# Editing a minibinder against a GCN5 family acetyltransferase

The target is a GCN5 family acetyltransferase from Paenibacillus.

Target sequence: MDLSIVPVHTEEQLRDCFAVRIRVFVEEQGVSPEEEMDDYDASPSAAKHFLIMNGNEPAAAARWIMYDGKTAKLQRIAVMKPYRGYGLGRQIIQAMEEDIRTQDVPVIILDAQTQAEPFYEKLGYKTVSTEPFLDAGIWHVRMRKEL

Starting binder sequence: SEFLIIFKKYPMLNGKSKAEIIKIGEELMKIMEKEAEAKAGPLSEEQKAAFHKAKMKAFMMLYYLAFAGPTPEQEKRAIDFIKREIQKFLDSLN

Backbone model:
Amino acid sequence: MDLSIVPVHTEEQLRDCFAVRIRVFVEEQGVSPEEEMDDYDASPSAAKHFLIMNGNEPAAAARWIMYDGKTAKLQRIAVMKPYRGYGLGRQIIQAMEEDIRTQDVPVIILDAQTQAEPFYEKLGYKTVSTEPFLDAGIWHVRMRKEL
Amino acid sequence: SEFLIIFKKYPMLNGKSKAEIIKIGEELMKIMEKEAEAKAGPLSEEQKAAFHKAKMKAFMMLYYLAFAGPTPEQEKRAIDFIKREIQKFLDSLN
């Protein structure tokens, strides 16, 4: 594998993020395509988008947004099925955490699919929701990490 | 509207490669840009942002059409969505 972590700056790179998200969330998980897209996808700068490439093949995508003045929120974390089990989820999250840290944002939250909660716990996130909630037809918990 | 020609040229999107979808999407965006310039001349920064938003929505749905194996009904809904988003952008140019 020829893996590279790419902070997204171009429309071409953003479209590669879309390809990953369509394959993972829509094709594999059954999320409605209309619900998958939002205003943070409007341009490469509408959110802090990140991509992992294997050569010219997109392998993983994620983004973060400023949730409020002191909190960043990680969103849309997806790893292509053939690339699972190689630590790409951890790598893309750690790249985003480093970006957030350089901007002096002290708190990170995310809404984890319930089956992924143990994965985020290993990365230092703690569940803060009192019960699971539905989002796009999939059960989630809110998780939080202080930097 | 001239952008509708793309959907006559490419009536089957399911199963196309990433490269083919990029080509189709870029062709669609070129037509949309030409129609926008004909309608409004040089776009303001706000109008450029609206154009880019419509572009990204169209690409998301083009990838869905190519990769997610939609039923014919889902395909029609997705194509209608793309048409509506492009038309909405073009209608906003006054």
């Amino acid at each position: 594998m020829d893996l590279s972590i790419v902070p997204v700056h171009t429309e071409e790179q953003l479209r590669d993020c879309f390809a990953v998200r369509i394959r993972v969330f829509v094709e594999e998980q059954g999320v409605s395509p209309e619900e998958e897209m939002d205003d943070y996808d409007a341009s490469p700068s509408a959110a802090k988008h990140f991509l992992i490439m294997n050569g010219n093949e997109p392998a993983a995508a994620a983004r973060w947004i400023m949730y409020d003045g002191k909190t960043a929120k990680l969103q849309r974390i997806a790893v292509m099925k053939p690339y699972r089990g190689y630590g790409l989820g951890r790598q893309i999250i750690q790249a985003m955490e480093e970006d957030i840290r350089t901007q002096d944002v002290p708190v990170i939250i995310l809404d984890a699919q319930t089956q992924a909660e143990p994965f985020y716990e290993k990365l230092g996130y703690k569940t803060v929701s009192t019960e699971p909630f539905l989002d796009a037809g999939i059960w989630h918990v809110r998780m939080r990490k202080e930097l | 509207s001239e952008f509708l020609i793309i959907f006559k040229k490419y009536p089957m999107l399911n199963g196309k490669s990433k490269a083919e979808i990029i080509k189709i999407g870029e062709e669609l965006m070129k037509i949309m840009e030409k129609e926008a310039e004909a309608k409004a001349g040089p776009l303001s920064e706000e109008q450029k942002a609206a154009f880019h938003k419509a572009k990204m929505k169209a690409f998301m749905m083009l990838y869905y059409l190519a990769f997610a194996g939609p039923t014919p009904e889902q395909e029609k809904r997705a194509i209608d969505f793309i048409k509506r988003e492009i038309q909405k952008f073009l209608d906003s140019l006054n």

All structures and changes in binding described here are computed predictions, not measurements.

## Met60Val

Should I prioritize Met60Val when choosing which binders to make?

No, predicted binding falls sharply, so the starting design remains the parent, the best design so far. On the binder's third helix, Met60 rests against target Phe18, Ile22 and Met37. Valine no longer reaches target Ile22, and binder Met56 also loses touch with target Glu11. The short, branched side chain probably fills this hydrophobic patch poorly.

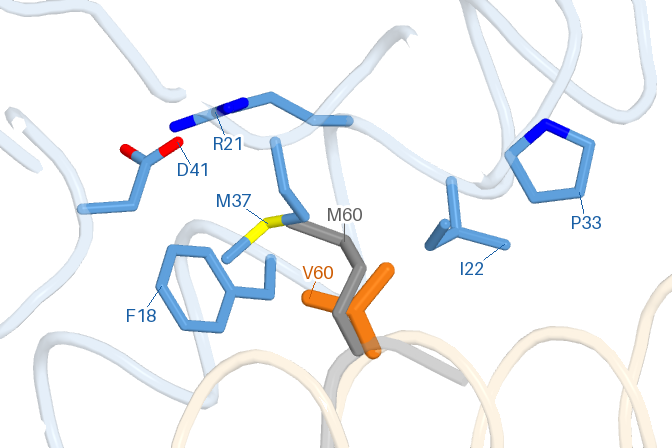
Met60Val, with the old side chain in gray, the new one in orange, and target residues including Phe18, Ile22 and Met37 in blue. Each close-up shows one of several predicted models, with close polar atoms joined by dashes; a bond that most other predictions lack is treated as absent in the text.

## Phe59Gln

Does the binder bind the target better with Phe59Gln?

No, it is predicted to bind far worse, and the edit is dropped. Phe59, on the binder's third helix, lies against target Arg15, whose long side chain and flat charged group can suit an aromatic ring. With glutamine, the binder cannot be placed reliably on the target. Losing the ring is a plausible cause, though there are no new contacts to inspect.

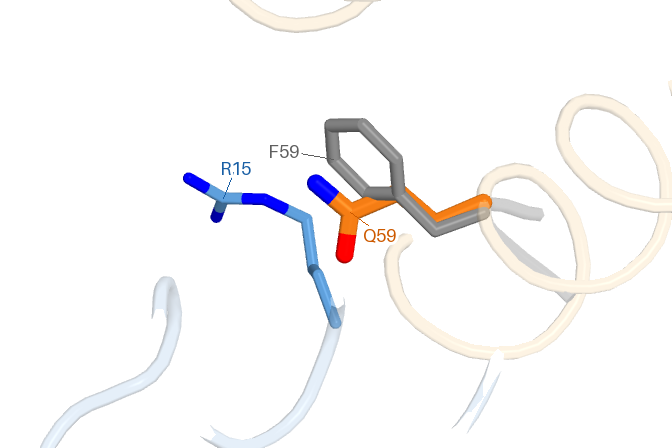
Phe59Gln beside target Arg15.

## Lys53Asn

Does Lys53Asn confer improved recognition of the target?

No, predicted recognition is about the same, and the parent stays. Lys53, on the binder's third helix, forms a salt bridge with target Asp39 and touches target Ala42. Asparagine keeps only the contact with Ala42, which suggests that the salt bridge brings little net benefit.

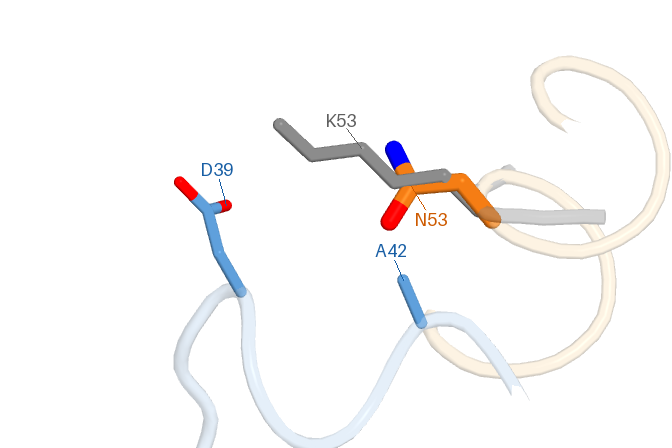
Lys53Asn with target Asp39 and Ala42.

## Phe59Gly

Can you tell me whether Phe59Gly improves or worsens binding?

It greatly worsens predicted binding, so the parent keeps Phe59. Glycine removes the side chain that lies against target Arg15, and no dependable bound arrangement emerges. Glycine can also loosen a helix, but glutamine suits helices and fares badly too, so the missing ring is the likelier shared cause.

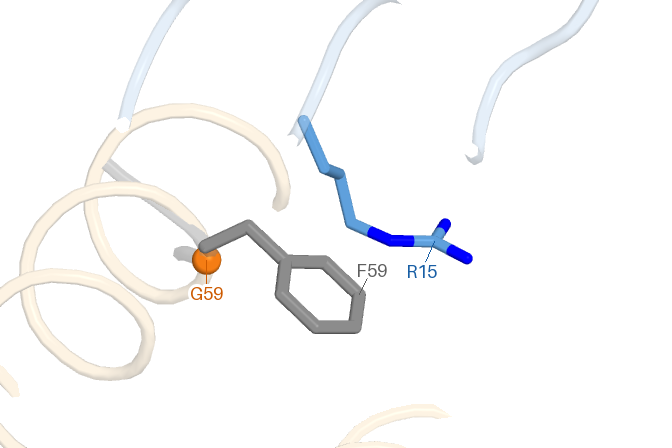
Phe59Gly beside target Arg15.

## Lys53Ala

Should Lys53Ala be a priority when choosing binders to make?

Yes, predicted binding rises sharply, and this variant becomes the parent. Alanine gives up the salt bridge to target Asp39 but still sits against target Ala42. Elsewhere, binder Phe81 meets target Glu34, while binder Glu26 loses its salt bridge to target Arg15. Since asparagine also removes the charge and brings no gain, alanine's small size probably matters, perhaps letting the helix settle comfortably against the target.

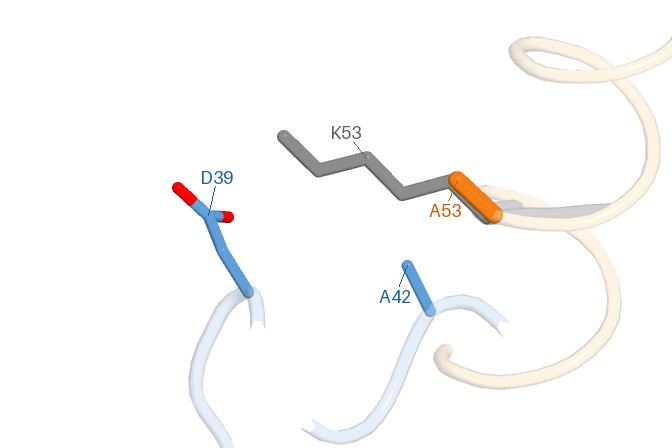
Lys53Ala with target Asp39 and Ala42.

## Ala53Val

Does the binder hold the target better with Ala53Val?

No, modelled binding is far worse, and alanine stays. Although larger, valine only grazes target Ala42, and binder Met56 loses contact with target Leu14. A side chain that branches close to the backbone may fit badly here and disturb the packing one helical turn away.

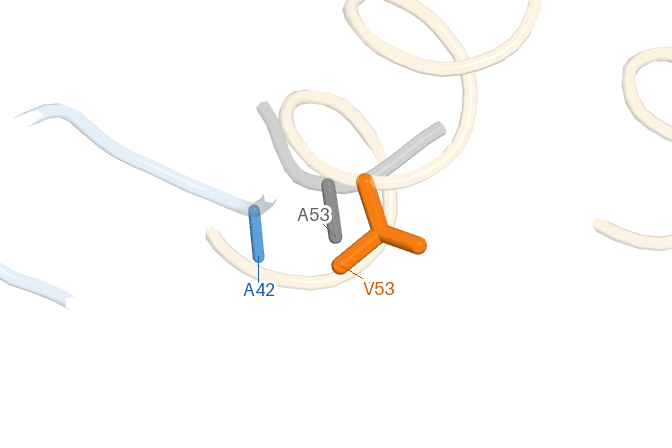
Ala53Val beside target Ala42.

## Met56Phe

Does Met56Phe improve recognition of the target?

No, predicted recognition worsens greatly, and the edit is set aside. Met56, on the binder's third helix, nestles among target Glu11, Leu14, Phe18 and Ala42. Phenylalanine keeps these neighbours and adds target Ser43 and Pro44. Binder Glu26 regains its salt bridge to target Arg15, while binder Tyr63 parts from target Ala19. Despite the wider contact, a rigid ring may fit this site less well than flexible methionine.

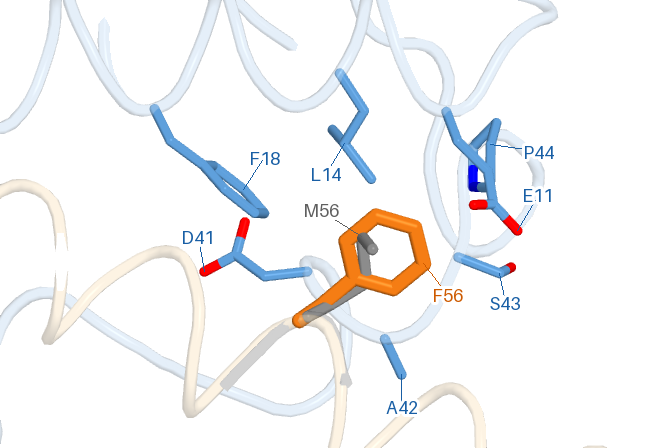
Met56Phe among target residues including Glu11, Leu14, Phe18, Ala42, Ser43 and Pro44.

## His52Thr

Does His52Thr improve or worsen binding to the target?

It improves predicted binding and joins Lys53Ala in the parent. His52, on the binder's third helix, hydrogen-bonds to target Glu11. Threonine preserves that bond and also touches Ser43 in a target loop, and the salt bridge between binder Glu26 and target Arg15 returns. The gain may come from adding these contacts while keeping a polar partner for the target's glutamate.

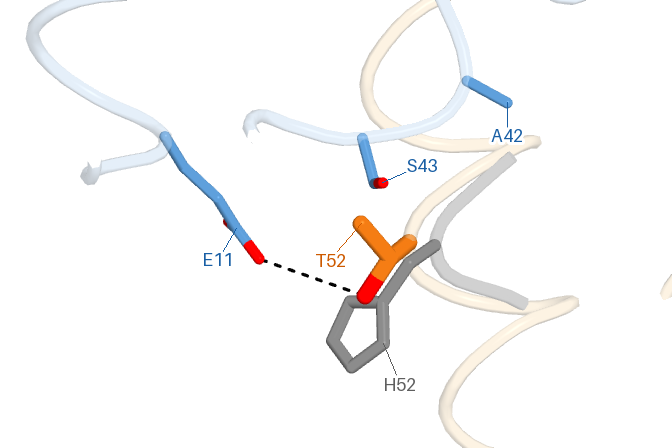
His52Thr with target Glu11, Ala42 and Ser43.

## Ile22Asp

Should I prioritize a binder carrying Ile22Asp?

Yes, predicted binding rises, and the edit is carried forward. At position 22, on the binder's second helix, both isoleucine and aspartate make only glancing contact with target Arg15. The new contacts lie elsewhere: binder Lys18 settles against target Asp16 and Ala19, and binder Phe67 also reaches that alanine. A negative charge near the target's arginine may help, although aspartate forms no modelled salt bridge.

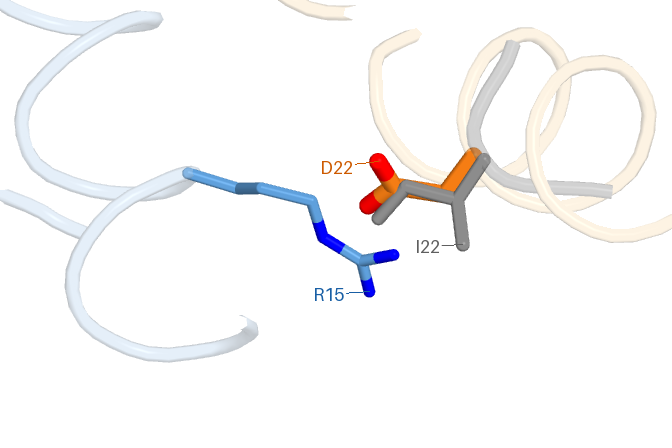
The binder's Ile22Asp edit beside target Arg15.

## Arg77Pro

Does the binder bind better with Arg77Pro?

No, it is expected to bind about as well, and the parent stands. Arg77, on the binder's fourth helix, forms a salt bridge with target Glu34. Proline makes no lasting contact, and binder Met61 loses touch with target Met37. Proline also tends to disrupt helices, so neither its chemistry nor the contacts readily explain why it is tolerated.

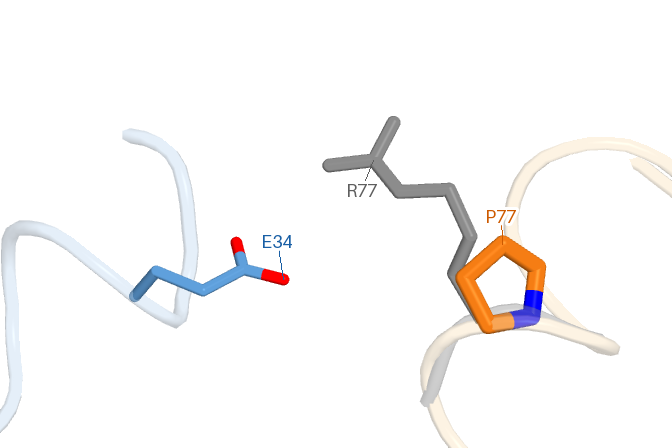
Arg77Pro beside target Glu34.

## Met60Phe

Does Met60Phe confer better recognition of the target?

No, computed recognition is essentially unaffected, so methionine stays. Phenylalanine keeps the contacts with target Phe18, Ile22 and Met37 and extends to target Pro33 and Glu36, while binder Tyr63 loses target Ala19. Taken with the valine trial, this suggests that the position needs a hydrophobic side chain long enough to span the patch, with no reward for extra bulk.

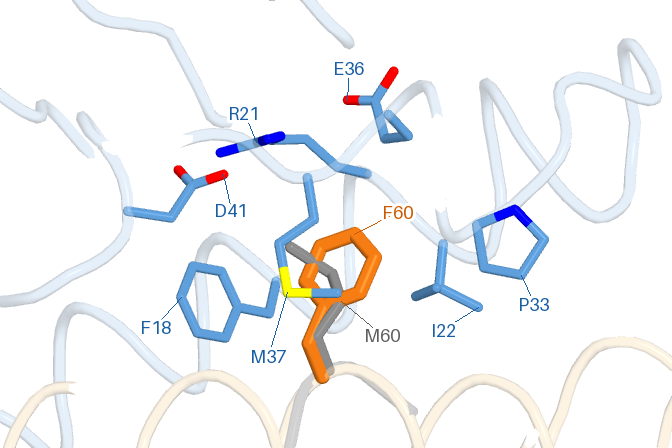
Met60Phe among target residues including Phe18, Ile22, Pro33, Glu36 and Met37.

## Arg77Tyr

Can you tell me whether Arg77Tyr helps or harms binding?

Neither; the prediction looks neutral, and the parent keeps arginine. Tyrosine replaces the salt bridge to target Glu34 with a hydrogen bond and close packing against the same residue. As proline is tolerated too, binder position 77 seems to contribute little.

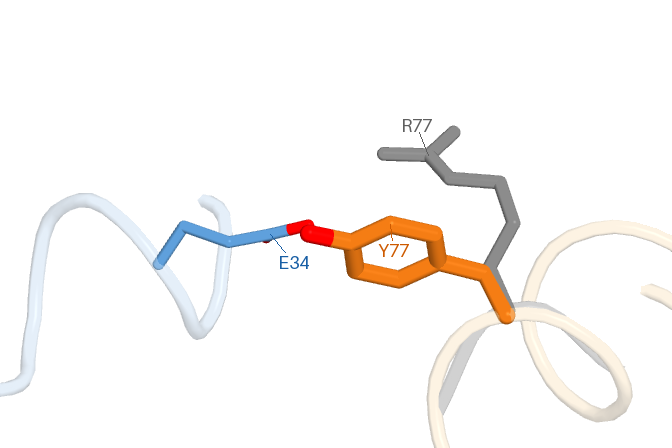
Arg77Tyr beside target Glu34.

## Ala53Gly

Is Ala53Gly worth prioritizing?

Not particularly; predicted binding is about unchanged, and alanine is retained. Alanine sits against target Ala42, whereas glycine only brushes it. Both do far better than valine, which suggests that staying small matters more at binder position 53 than the contact itself.

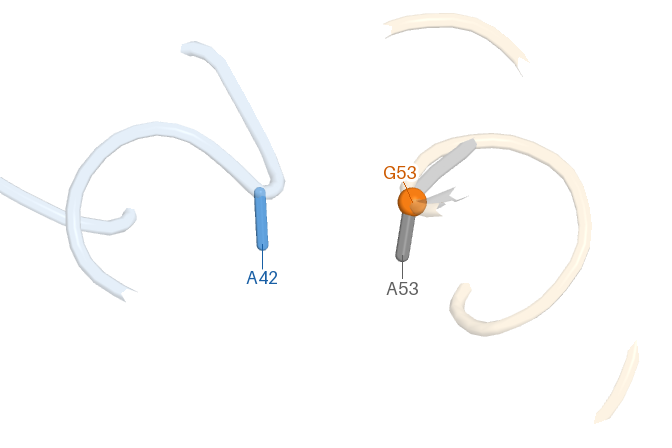
Ala53Gly beside target Ala42.

## Glu26Phe

Is the target bound better with Glu26Phe?

No, modelled binding is about the same, and the edit is not kept. On the binder's second helix, phenylalanine trades the glutamate's salt bridge with target Arg15 for packing against it. Binder Lys18 comes near that arginine's like charge, and at target Glu11, binder Lys55 gains packing while binder Thr52 loses its hydrogen bond. These changes may roughly cancel.

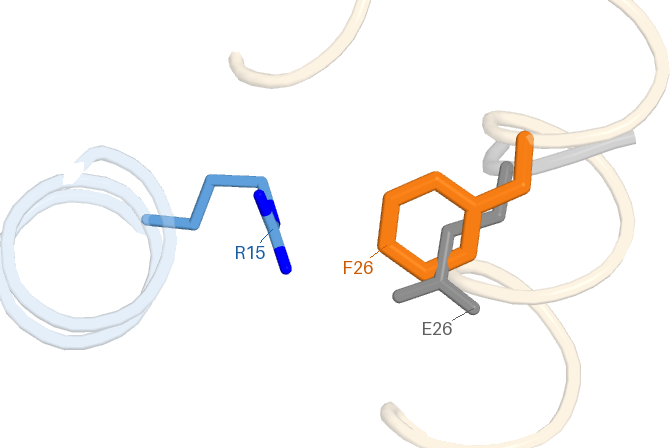
Glu26Phe beside target Arg15.

## Asn94Gln

Does Asn94Gln improve recognition of the target?

No, predicted recognition is much the same, and the parent stays. Position 94 ends the binder chain in a loop, where neither amide side chain makes persistent contact with the target, so the extra length probably has nothing to act on.

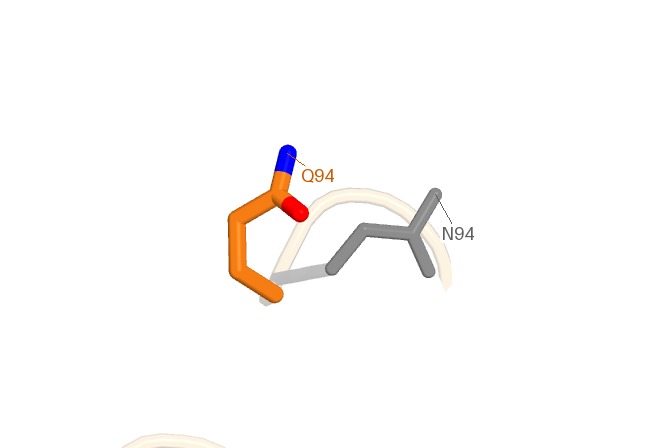
Asn94Gln, with no target residue near enough to be drawn.

## Phe59Tyr

Does Phe59Tyr strengthen or weaken binding?

Neither; it is predicted to be neutral, and phenylalanine stays. Tyrosine lies against target Arg15 as phenylalanine does. Set beside the large losses with glutamine and glycine, this points to the aromatic ring as the useful feature, with the hydroxyl adding nothing evident.

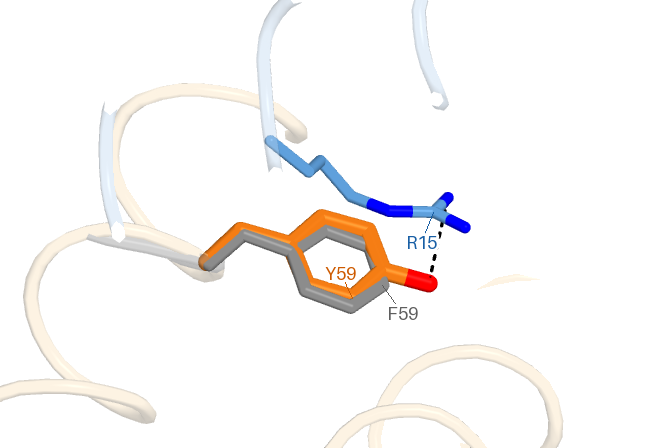
Phe59Tyr beside target Arg15.

## Thr52Gln

Should I favor Thr52Gln when choosing which binders to make?

There is no particular reason to; expected binding holds level, and the parent keeps threonine. Both residues hydrogen-bond to target Glu11 and lie against it and target Ser43. Binder Lys55 gains packing with that glutamate, while binder Tyr63 loses target Ala19. Position 52 seems to accept polar side chains of different lengths that preserve these contacts.

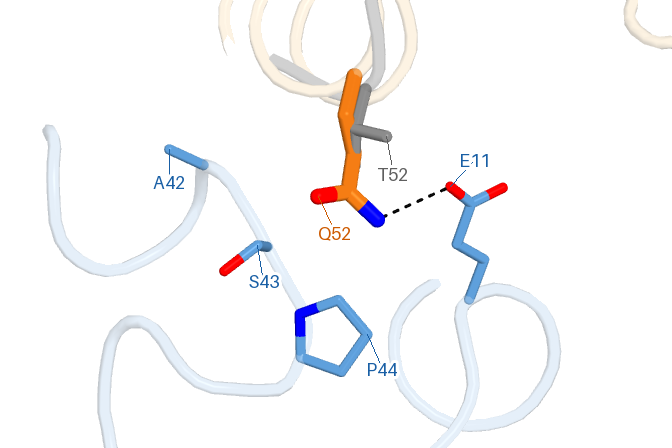
Thr52Gln with target Glu11, Ala42, Ser43 and Pro44.

## Met32Val

Does the binder bind the target better with Met32Val?

No, predicted binding is about the same, and the parent is unchanged. Neither methionine nor valine engages the target consistently from this spot on the binder's second helix. Binder Thr52 loses its hydrogen bond to target Glu11, again without evident cost, so that bond may be dispensable.

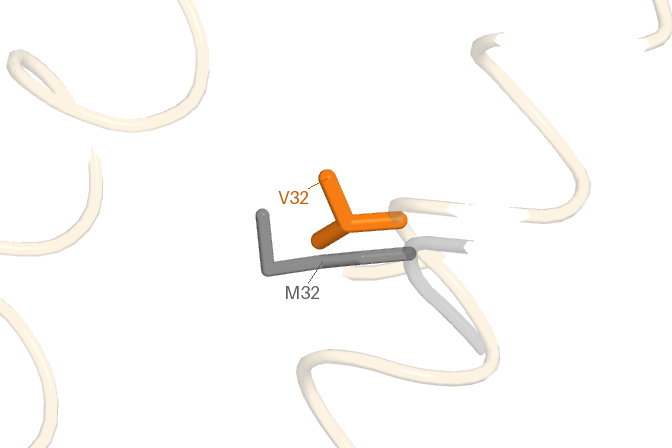
Met32Val, with no target residue near enough to be drawn.

## Ile22Asp/His52Thr/Lys53Ala

The best design overall carries Ile22Asp/His52Thr/Lys53Ala. It is predicted to bind far better than the starting design, and its interface is modelled with confidence.

Final binder sequence: SEFLIIFKKYPMLNGKSKAEIDKIGEELMKIMEKEAEAKAGPLSEEQKAAFTAAKMKAFMMLYYLAFAGPTPEQEKRAIDFIKREIQKFLDSLN

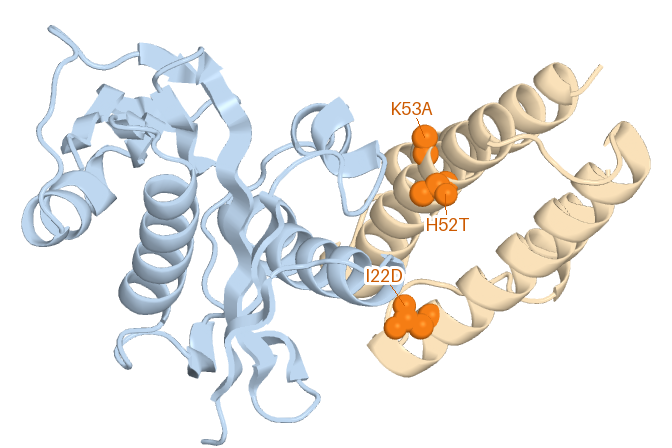
The whole final complex, with the target in pale blue, the binder in pale orange and the Ile22Asp/His52Thr/Lys53Ala side chains as orange spheres.

## What does this target want from a binder?

The predictions favor an interface carried by the binder's third helix. They prefer methionine to phenylalanine at position 56, against target Leu14 and Phe18; an aromatic ring at 59, against target Arg15; and a large hydrophobic residue, methionine or phenylalanine, at 60, across target Phe18, Ile22 and Met37. Binder Met61, Tyr63, Tyr64 and Phe67 extend this surface, though no trial edits them.

Around that core, the predictions favor alanine or glycine at binder position 53, facing target Ala42; threonine or glutamine at 52, beside target Glu11 and Ser43; and aspartate over isoleucine at 22, near target Arg15. Binder positions 26, 32, 77 and 94 tolerate the edits tried, and the salt bridges from 26, 53 and 77 appear replaceable.

The binder edits to avoid, by these predictions, are valine at 53 or 60, phenylalanine at 56, and removal of the ring at 59.